# Shaping a minibinder for 7-cyano-7-deazaguanine synthase

The target was 7-cyano-7-deazaguanine synthase from Wolinella succinogenes. The binding site combined its N-terminal segment, a largely nonpolar patch of strands, and neighbouring helices and loops bearing charged side chains.

Target sequence: MTSLTPSALSSSHALVVFSGGQDSTTCLGWAIKHFKSVEAITFDYGQRHRIEIEQSRLIAQKLGIKQFILEFDLFSKLGDSALLETSSDLKASPHRTKPHLPASFVPNRNALFFTLAHAYAQREGLTHIITGISEADYSGYPDCREEFITHLERTLNLGSDSSILFAYPLLHRNKAQTFALAKECGVLDLVLEESHTCYNGDRSHRYEWGYGCKECPACGLREKGWREYQASL

The starting design was an 87-residue minibinder that met this site with two helices.

Starting sequence: NKKIRKLQKKLRKLQKKLRKLLFQHWRAQKAIWDILFGPPEDFEGKTPEELQAELVKLDARVAKLEGKIAKVRAKIAKVWQKLAAAQ

Backbone model:
């Protein structure tokens, strides 16, 4: 406890929505720095890039974080193959029936994830839910916007007589600033070595910024962010 | 019966009080978050000393609200016990 850091966070218990990617790994490091305890929840919903879930286990193990992996296949039962994450080309194109949205958009995916995380947090007595949403990208996903998540937070608290707070440490950070935060929180080396970004699942090629194919949009964004981060030093 | 209806009325009154306290608790926690991690431009014109003083006040309010919430939850639990025994 310091005079500049209120005791509320240092006496609080965080649940990180944790995918094993760069952003959520940075959120883990940030949460460890600021909260009394940290747990992780990971959703395994049959996505094609299961290597990210495998990396999430390694990261949680290395950090000594309790991880709850919640497995389900509800999205496949909704029937549209575009509802599951696929190649980077699919994410780069307009949605087939709603052209103002990305092709990879899955309606209310975050609403489901945050609802389940909120239920788990209540069961475990956790006070904050940390998510790696950012308004600094151009994803176009309506369920990643602060306004959406704030209304959902209020709704879930009303529905369960709770006062859990959603937190977004990356909301106004681009990828370069996210690398900087990872360094500040002591997890930069972990992000570079173990976090997974590549939509093609490539763990066989290592660059200064981590593992990836260098061909998909996610690799391109991460590499650009790394170069910008290094230039800022 | 009258005993059960009286207990149900007490329960609804306590639950309404709990919801009000939980909203106040969430608002206090949100205010702390906004000072610590929100955009710096939201607090232009405030000194670090003024923000620290506000955080101290918010911490005290959170602790007070947590105490009130715990008391109301205990009262609700007692009403549930009495309802179970009457049914």
């Amino acid at each position: 406890m310091t005079s500049l850091t209120p005791s509320a966070l240092s006496s609080s218990h965080a649940l990180v929505v944790f995918s094993g990617g760069q952003d959520s790994t940075t959120c883990l490091g940030w949460a460890i720095k600021h909260f009394k305890s940290v747990e992780a929840i990971t959703f395994d919903y049959g996505q094609r890039h299961r290597i990210e879930i495998e990396q999430s286990r390694l990261i949680a193990q290395k950090l000594g974080i309790k991880q709850f992996i919640l497995e389900f296949d509800l999205f496949s039962k909704l029937g549209d193959s575009a509802l599951l994450e696929t190649s980077s080309d699919l994410k780069a194109s307009p949605h087939r029936t709603k052209p103002h949205l990305p092709a990879s958009f899955v309606p209310n995916r975050n609403a489901l994830f945050f609802t389940l995380a909120h239920a788990y947090a209540q069961r475990e007595g956790l006070t904050h839910i940390i998510t790696g949403i950012s308004e600094a990208d151009y994803s176009g996903y309506p369920d990643c916007r602060e306004e959406f998540i704030t209304h959902l937070e209020r709704t879930l608290n009303l529905g369960s007589d709770s006062s859990i707070l959603f937190a977004y440490p990356l909301l106004h950070r681009n990828k370069a600033q996210t690398f900087a935060l990872a360094k500040e929180c002591g997890v930069l080396d972990l992000v570079l070595e173990e976090s997974h970004t590549c939509y093609n699942g490539d763990r066989s090629h290592r660059y200064e910024w981590g593992y990836g194919c260098k061909e998909c949009p996610a690799c391109g964004l991460r590499e650009k962010g790394w170069r910008e981060y290094q230039a800022s030093l | 019966n009258k005993k059960i209806r009286k207990l149900q009325k007490k329960l609804r009154k306590l639950q309404k009080k709990l919801r009000k306290l939980l909203f106040q608790h969430w608002r206090a926690q949100k205010a702390i978050w906004d000072i610590l991690f929100g955009p710096p431009e939201d607090f232009e014109g405030k000194t670090p000393e003024e923000l620290q003083a506000e955080l101290v006040k918010l911490d005290a309010r959170v602790a007070k609200l947590e105490g009130k919430i715990a008391k109301v939850r205990a009262k609700i639990a007692k009403v549930w016990q009495k309802l179970a025994a009457a049914q």

All structures and binding effects described here were computed, not measured in a laboratory. Each round applied edits to the best design so far, called the current lead.

## The central strands and their borders

Round 1 made Gln29→Trp and Trp33→Phe in the binder's first helix. Gln29 had only grazed the target, while Trp33 lay against target Trp30, Ala167 and Tyr168. The predicted consequence for complex formation was a gain, and both edits were kept. Trp29 now rested on target Ala8, Leu9, His128 and Leu165, and Phe33 on target His128 and Ala167. The indole probably filled an underused hydrophobic surface, perhaps helped by the smaller ring one turn away.

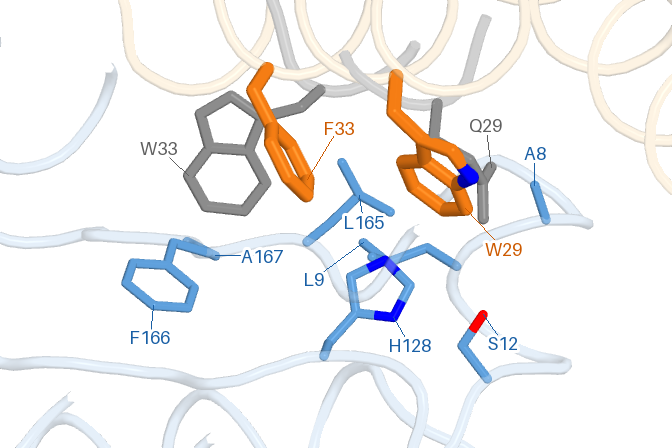
Gln29→Trp and Trp33→Phe, old side chains gray and new ones orange, with target Leu9, His128, Leu165 and Ala167 in blue. Here and below, any dashes link polar atoms that lie close in one sampled model; a bond that most other predictions lack is treated as absent in the text.

Round 2 tried Trp26→Gln, Leu36→Met and Asp59→Ile. Trp26 had touched target Thr150, Glu153 and Arg154, Leu36 met target Pro6, and Asp59 hydrogen-bonded to the backbone of target Ser7 and Ala8. This binder was predicted to bind about as strongly as the current lead, which stayed. Gln26 hydrogen-bonded to target Asn157 and Met36 reached target Leu9 and His34, possibly offsetting the bonds that Ile59 could not make.

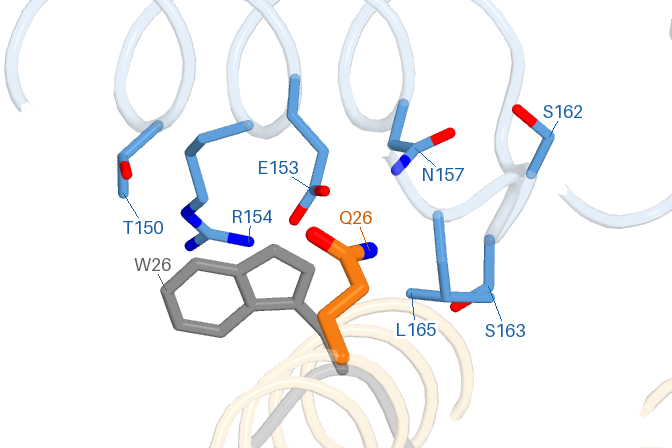
Trp26→Gln beside target Glu153, Arg154 and Asn157.

Round 3 combined Trp29→Val, Lys30→Arg and Gln52→Met. Trp29 had covered the central patch, Lys30 formed a salt bridge with target Glu153, and Gln52 brushed target Leu4. With these edits, the binder was predicted to grip the target worse and was set aside. Arg30 preserved the bridge and Met52 made little contact, but Val29 reached only target Leu165, making lost packing the likely cause.

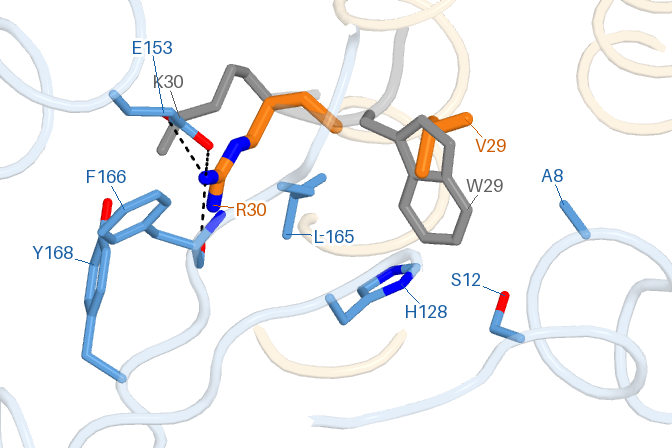
Trp29→Val and Lys30→Arg near target His128, Glu153 and Leu165.

## The target's N-terminal segment

Round 4 made Gln24→Ala and Ile32→Gln in the first helix. Gln24 had no lasting target partner, and Ile32 lightly touched target Pro6. The computed result was a large loss in complex formation, and the edits were dropped. No reliable bound arrangement emerged, so contacts could not explain the loss, although a polar amide may have been unwelcome beside the proline ring.

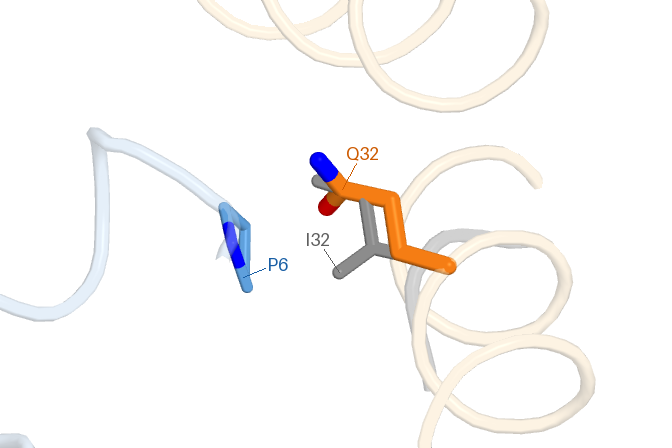
Ile32→Gln with target Pro6.

Round 5 introduced Ile32→Met with Pro48→Glu and Gln52→Glu in the second helix. Ile32 and Gln52 had skimmed target Pro6 and Leu4, respectively, and Pro48 had no steady partner. This binder was predicted to bind more strongly than the current lead and replaced it. Met32 settled against target Pro6, Glu52 hydrogen-bonded to target Thr2 and lay against target Leu4, and Glu48 remained peripheral. Together, the edits seemed to hold the target's N-terminal segment more closely.

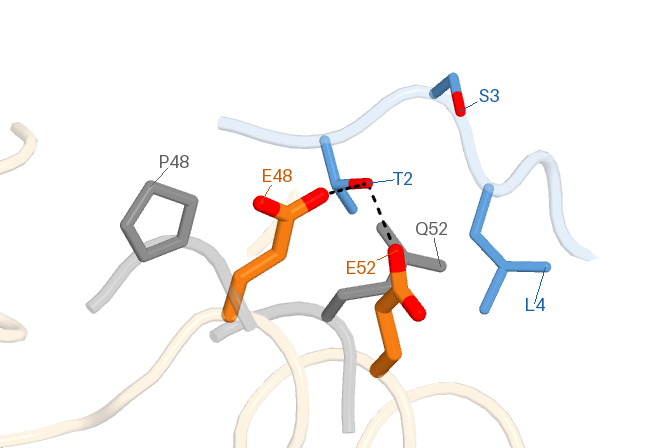
Pro48→Glu and Gln52→Glu beside target Thr2, Ser3 and Leu4.

Round 6 tested Arg19→Asn and Leu55→Phe. Arg19 had grazed target Asp161, and Leu55 leaned on target Leu4. With this pair, the modelled grip was far worse, and the current lead stood. Phe55 touched target Leu4, Thr5 and Pro6, but the binder shifted, and its Leu18 and Leu22 lost contact with target Asp161. The larger ring may have gained local contact at the expense of the overall fit.

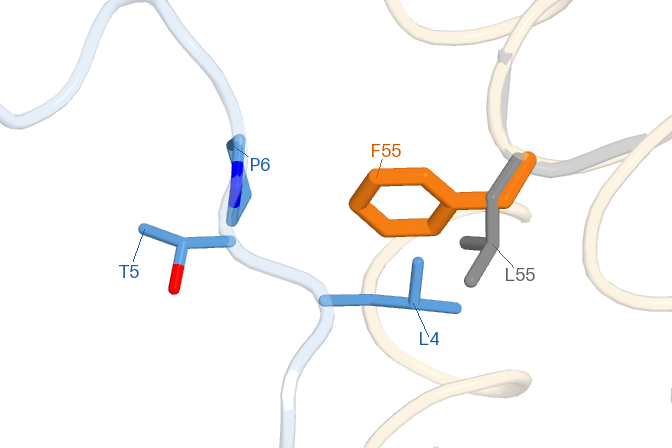
Leu55→Phe near target Leu4, Thr5 and Pro6, with the old binder laid onto the new pose.

## The aromatic face of the binder's first helix

Round 7 made Phe33→Met, Phe37→Tyr and Leu51→Tyr. Phe33 had contacted target Leu9, His128 and Ala167, Phe37 met target Leu9, Trp30 and His34, and Leu51 touched target Met1. A loss in complex formation was predicted, and none was kept. Tyr37 hydrogen-bonded to target Trp30, but Met33 made only faint contact and Tyr51 had no steady partner. The lost packing probably outweighed the new bond.

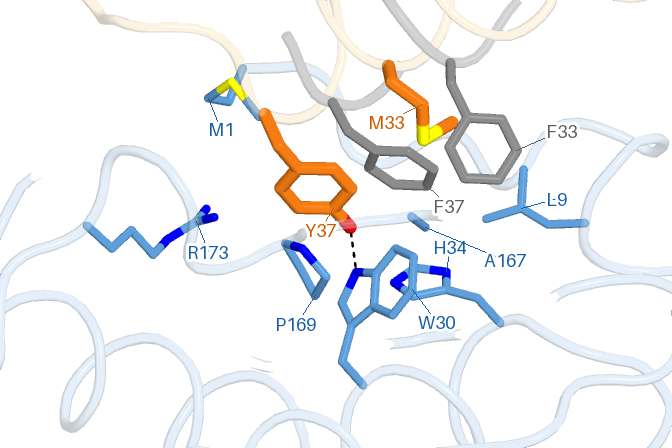
Phe33→Met and Phe37→Tyr among target Leu9, Trp30, Ala167 and Pro169.

Round 8 tried Leu22→Arg, Trp29→Phe and Phe37→Ile. Leu22 had lain along the target's Asp161–Ser163 loop, Trp29 on the central patch, and Phe37 by target Trp30. This binder was predicted to bind more weakly than the current lead and was discarded. Arg22 formed a salt bridge with target Asp161, but Phe29 no longer reached target Ala8, and Ile37 gave up target Leu9 and His34 for other partners. The smaller side chains may have covered the site less well.

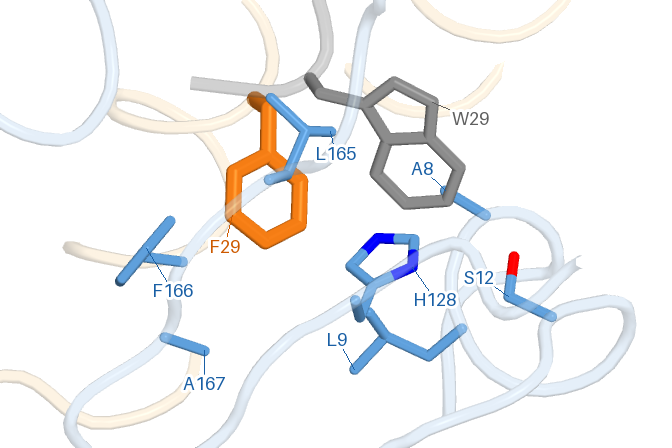
Trp29→Phe with target Ala8, Leu9, His128 and Leu165.

Round 9 combined Trp29→His, Phe37→Trp and Glu48→Asp. Both old rings had touched target Leu9, while Glu48 brushed target Thr2. With these edits, the binder was expected to grip far worse, leaving the current lead in place. Trp37 kept its predecessor's partners and Asp48 bonded to the backbone of target Met1, but His29 retained only target Leu165. This smaller, more polar ring was the likeliest liability.

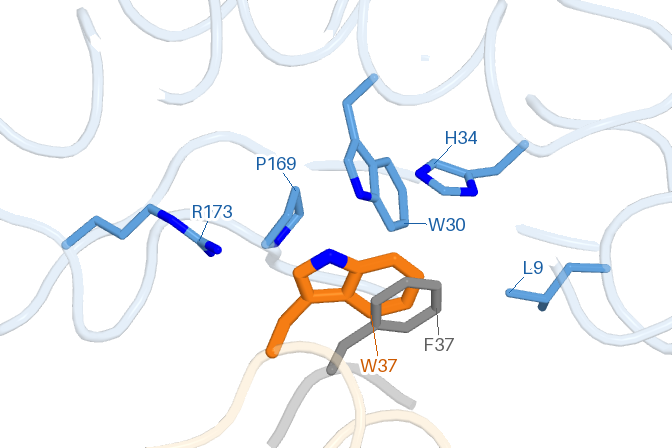
Phe37→Trp beside target Leu9, Trp30 and His34.

## Around the central patch

Round 10 introduced Leu36→Tyr, Leu51→Val and Glu52→Phe, whose old side chains had engaged target Pro6, Met1 and Thr2, respectively. The predicted consequence for complex formation was a large loss, and the edits were dropped. Tyr36 hydrogen-bonded to target Thr5, but Val51 lost target Met1, and Phe52 could not hydrogen-bond to target Thr2. A looser hold on the target's terminus may have contributed.

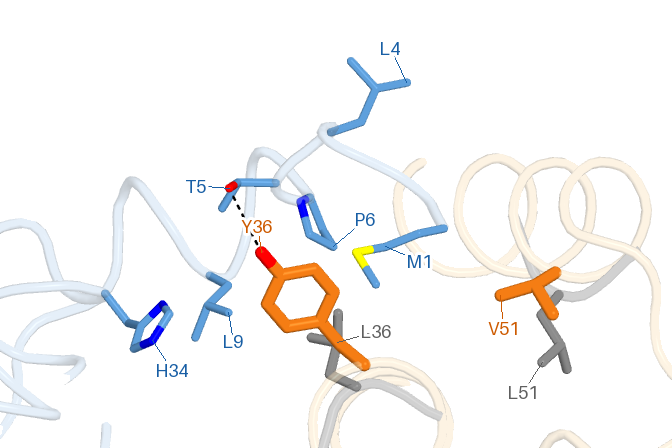
Leu36→Tyr and Leu51→Val near target Met1, Thr5, Pro6 and Leu9.

Round 11 made Phe23→Glu, Glu48→His and Asp59→Leu. Phe23 had rested on target Arg154, Glu48 grazed target Thr2, and Asp59 bonded to the backbone of target Ser7 and Ala8. This binder was predicted to bind far more weakly and was not retained. Glu23 paired with target Arg154 and His48 met target Met1, but Leu59 lacked the backbone bonds, and binder Trp29 lost target Ala8 and Leu165. Since round 2 had tolerated removing Asp59, the disturbed central packing may have mattered more.

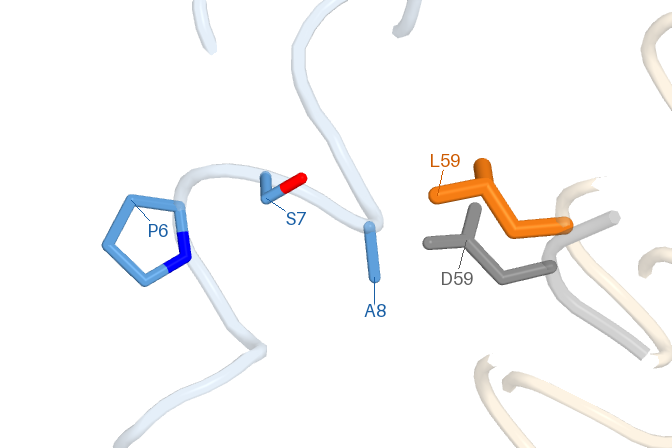
Asp59→Leu with target Pro6, Ser7 and Ala8.

Round 12 tested Arg19→Lys, Trp29→Leu and Ile35→Val. Arg19 and Ile35 had only skimmed target Asp161 and Met1, respectively, whereas Trp29 spanned the central patch. With these edits, the computed grip was worse, and the current lead stayed. Lys19 reached target Leu158 and Val35 changed little, but Leu29 made only glancing contacts. Hydrophobicity alone apparently could not replace the broad indole.

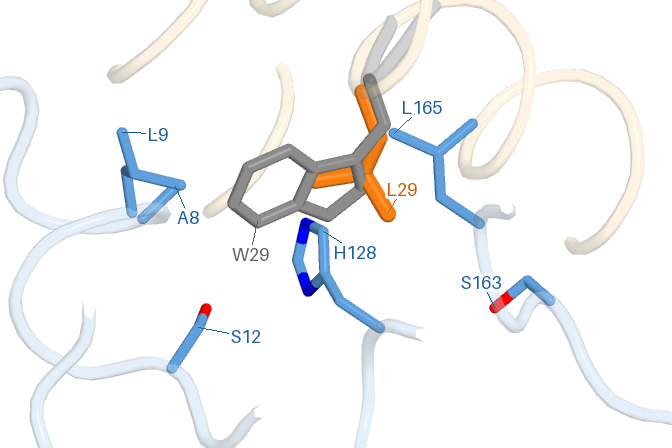
Trp29→Leu among target Ala8, Leu9, His128 and Leu165.

## The two ends of the interface

Round 13 combined Leu22→His, Phe37→Tyr and Glu48→Leu. Leu22 had lain on the target's Asp161–Ser163 loop, Phe37 touched target Leu9, Trp30 and His34, and Glu48 brushed target Thr2. A slight gain in complex formation was predicted, and all three were carried forward. His22 kept the loop contacts and bonded to the backbone of target Ser162, Tyr37 hydrogen-bonded to target Trp30, and Leu48 met target Met1. Rings that both pack and hydrogen-bond plausibly suited these partly polar edges.

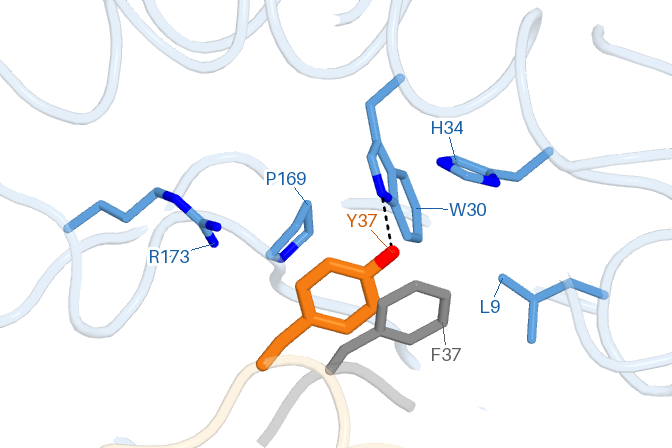
Phe37→Tyr beside target Leu9, Trp30 and His34.

Round 14 tried His22→Arg, Tyr37→Phe and Trp80→Arg. His22 and Tyr37 had bonded to target Ser162 and Trp30, respectively, while Trp80 had no regular partner. This binder was predicted to bind more weakly than the current lead and was set aside. Arg22 again paired with target Asp161 but covered less of the loop, Phe37 lacked the bonding hydroxyl, and Arg80 scarcely reached the target. The salt bridge apparently did not repay these losses.

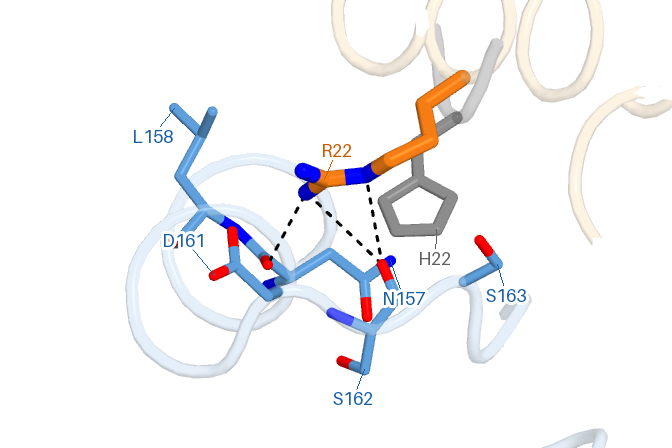
His22→Arg with target Asn157, Asp161, Ser162 and Ser163.

## The target's charged helix

Round 15 made Lys30→Arg and, in the binder's loop, Gly38→Thr. Lys30 had by then paired with target Glu146, and Gly38 grazed target His172. With this pair, the binder was predicted to grip worse, and neither was kept. Arg30 preserved the salt bridge and bonded to target Tyr168, while Thr38 made little contact. These local contacts did not explain the loss, though the loop may have needed glycine's flexibility.

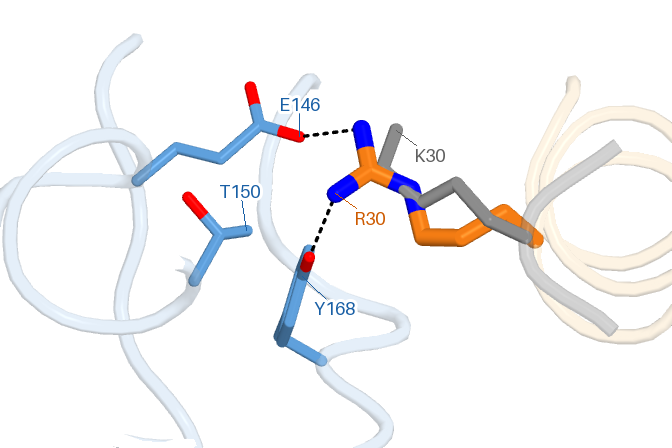
Lys30→Arg near target Glu146, Thr150 and Tyr168.

Round 16 introduced Trp26→Tyr, Met32→Trp and Asp34→Tyr. Trp26 had hydrogen-bonded to target Glu153, Met32 touched target Pro6 and Ala8, and Asp34 sat near the like-charged target Glu146. The computed consequence for complex formation was a loss, and the current lead remained. Tyr26 kept the packing without the hydrogen bond, Trp32 added target Leu9, and Tyr34 had no steady partner. Binder Trp29 also changed hydrogen-bond partners, suggesting that added bulk nearby had displaced it.

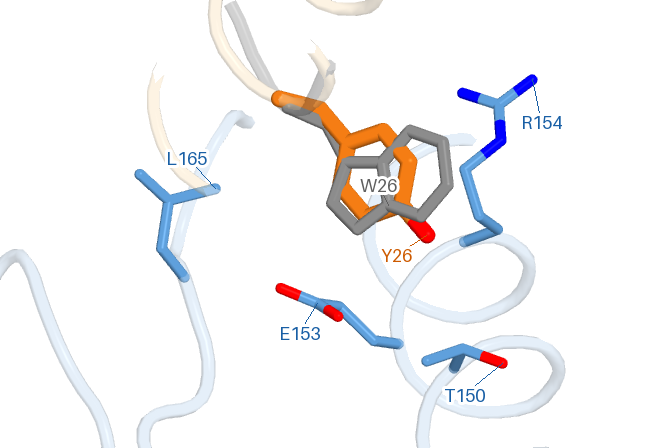
Trp26→Tyr beside target Glu153, Arg154 and Leu165.

## The strand edge

Round 17 tested Phe23→Asp, Phe33→Leu and Pro39→His. Phe23 had contacted target Arg154, Phe33 met target Trp30 and Ala167 through Pro169, and Pro39 touched target His172. This binder was predicted to bind about as strongly as the current lead, which was retained. Asp23 formed a salt bridge with target Arg154, Leu33 kept target Ala167 and Tyr168, and His39 still met target His172. The new charge pair may have balanced the reduced packing.

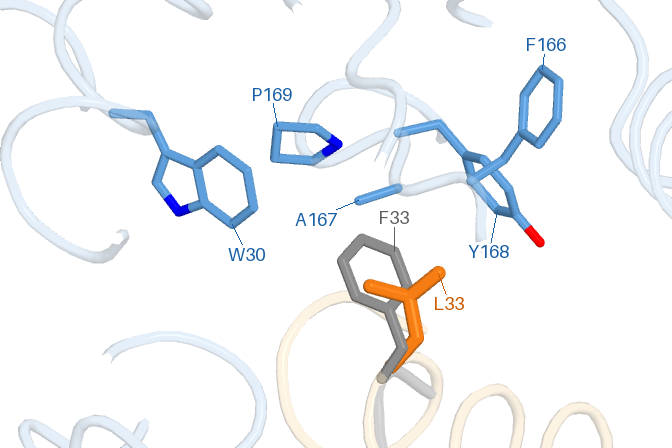
Phe33→Leu with target Trp30, Ala167, Tyr168 and Pro169.

Round 18 made Met32→Phe and Phe33→Val. Met32 had rested on target Pro6 and Ala8, and Phe33 on the surface around target Ala167. With these edits, the modelled grip was far worse, and both were dropped. The binder could not be placed reliably, so no contacts were available to explain the result. Valine's short reach and low helix propensity were possible causes, particularly as position 32 had earlier held tryptophan without losing its placement.

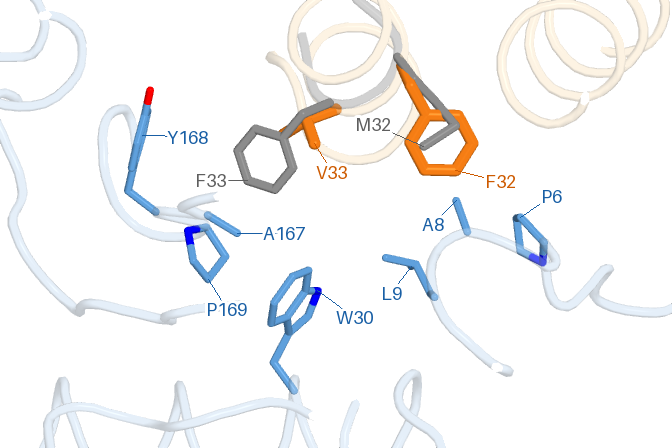
Met32→Phe and Phe33→Val with target Pro6, Ala8, Trp30 and Ala167.

## The whole interface

The best design came from round 13 and was predicted to bind far better than the start. Its net edits were Leu22→His, Gln29→Trp, Ile32→Met, Trp33→Phe, Phe37→Tyr, Pro48→Leu and Gln52→Glu.

Final sequence: NKKIRKLQKKLRKLQKKLRKLHFQHWRAWKAMFDILYGPPEDFEGKTLEELEAELVKLDARVAKLEGKIAKVRAKIAKVWQKLAAAQ

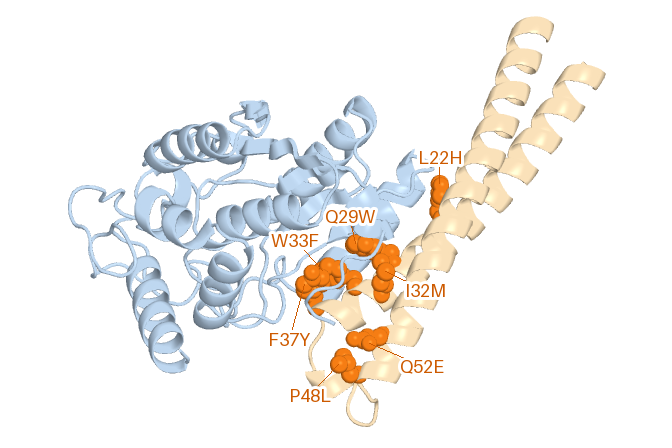
The final complex, with the target pale blue, the binder pale orange and side chains that differ from the start as orange spheres.

Because edits always came in groups, preferences at single positions remained inferences. The predictions most consistently favored tryptophan at binder position 29, spanning target Ala8, Leu9, His128 and Leu165. Around it, they favored methionine at 32 against target Pro6, phenylalanine or perhaps leucine at 33 over target Ala167, and leucine at 51 against target Met1. Trp26 and Lys30 complemented the target's charged helix, and Asp59 its backbone at Ser7 and Ala8, although Trp26 and Asp59 were replaceable in one combination. At the edges, the predictions leaned slightly toward hydrogen-bonding rings, the binder's His22 and Tyr37.

They argued against smaller residues at binder position 29 and, less certainly, against glutamine or aromatic rings at 32, valine at 33, phenylalanine at 55 and arginine at 22 or 30. Overall, they favored adding polar contacts at the rim only while the central hydrophobic packing stayed intact.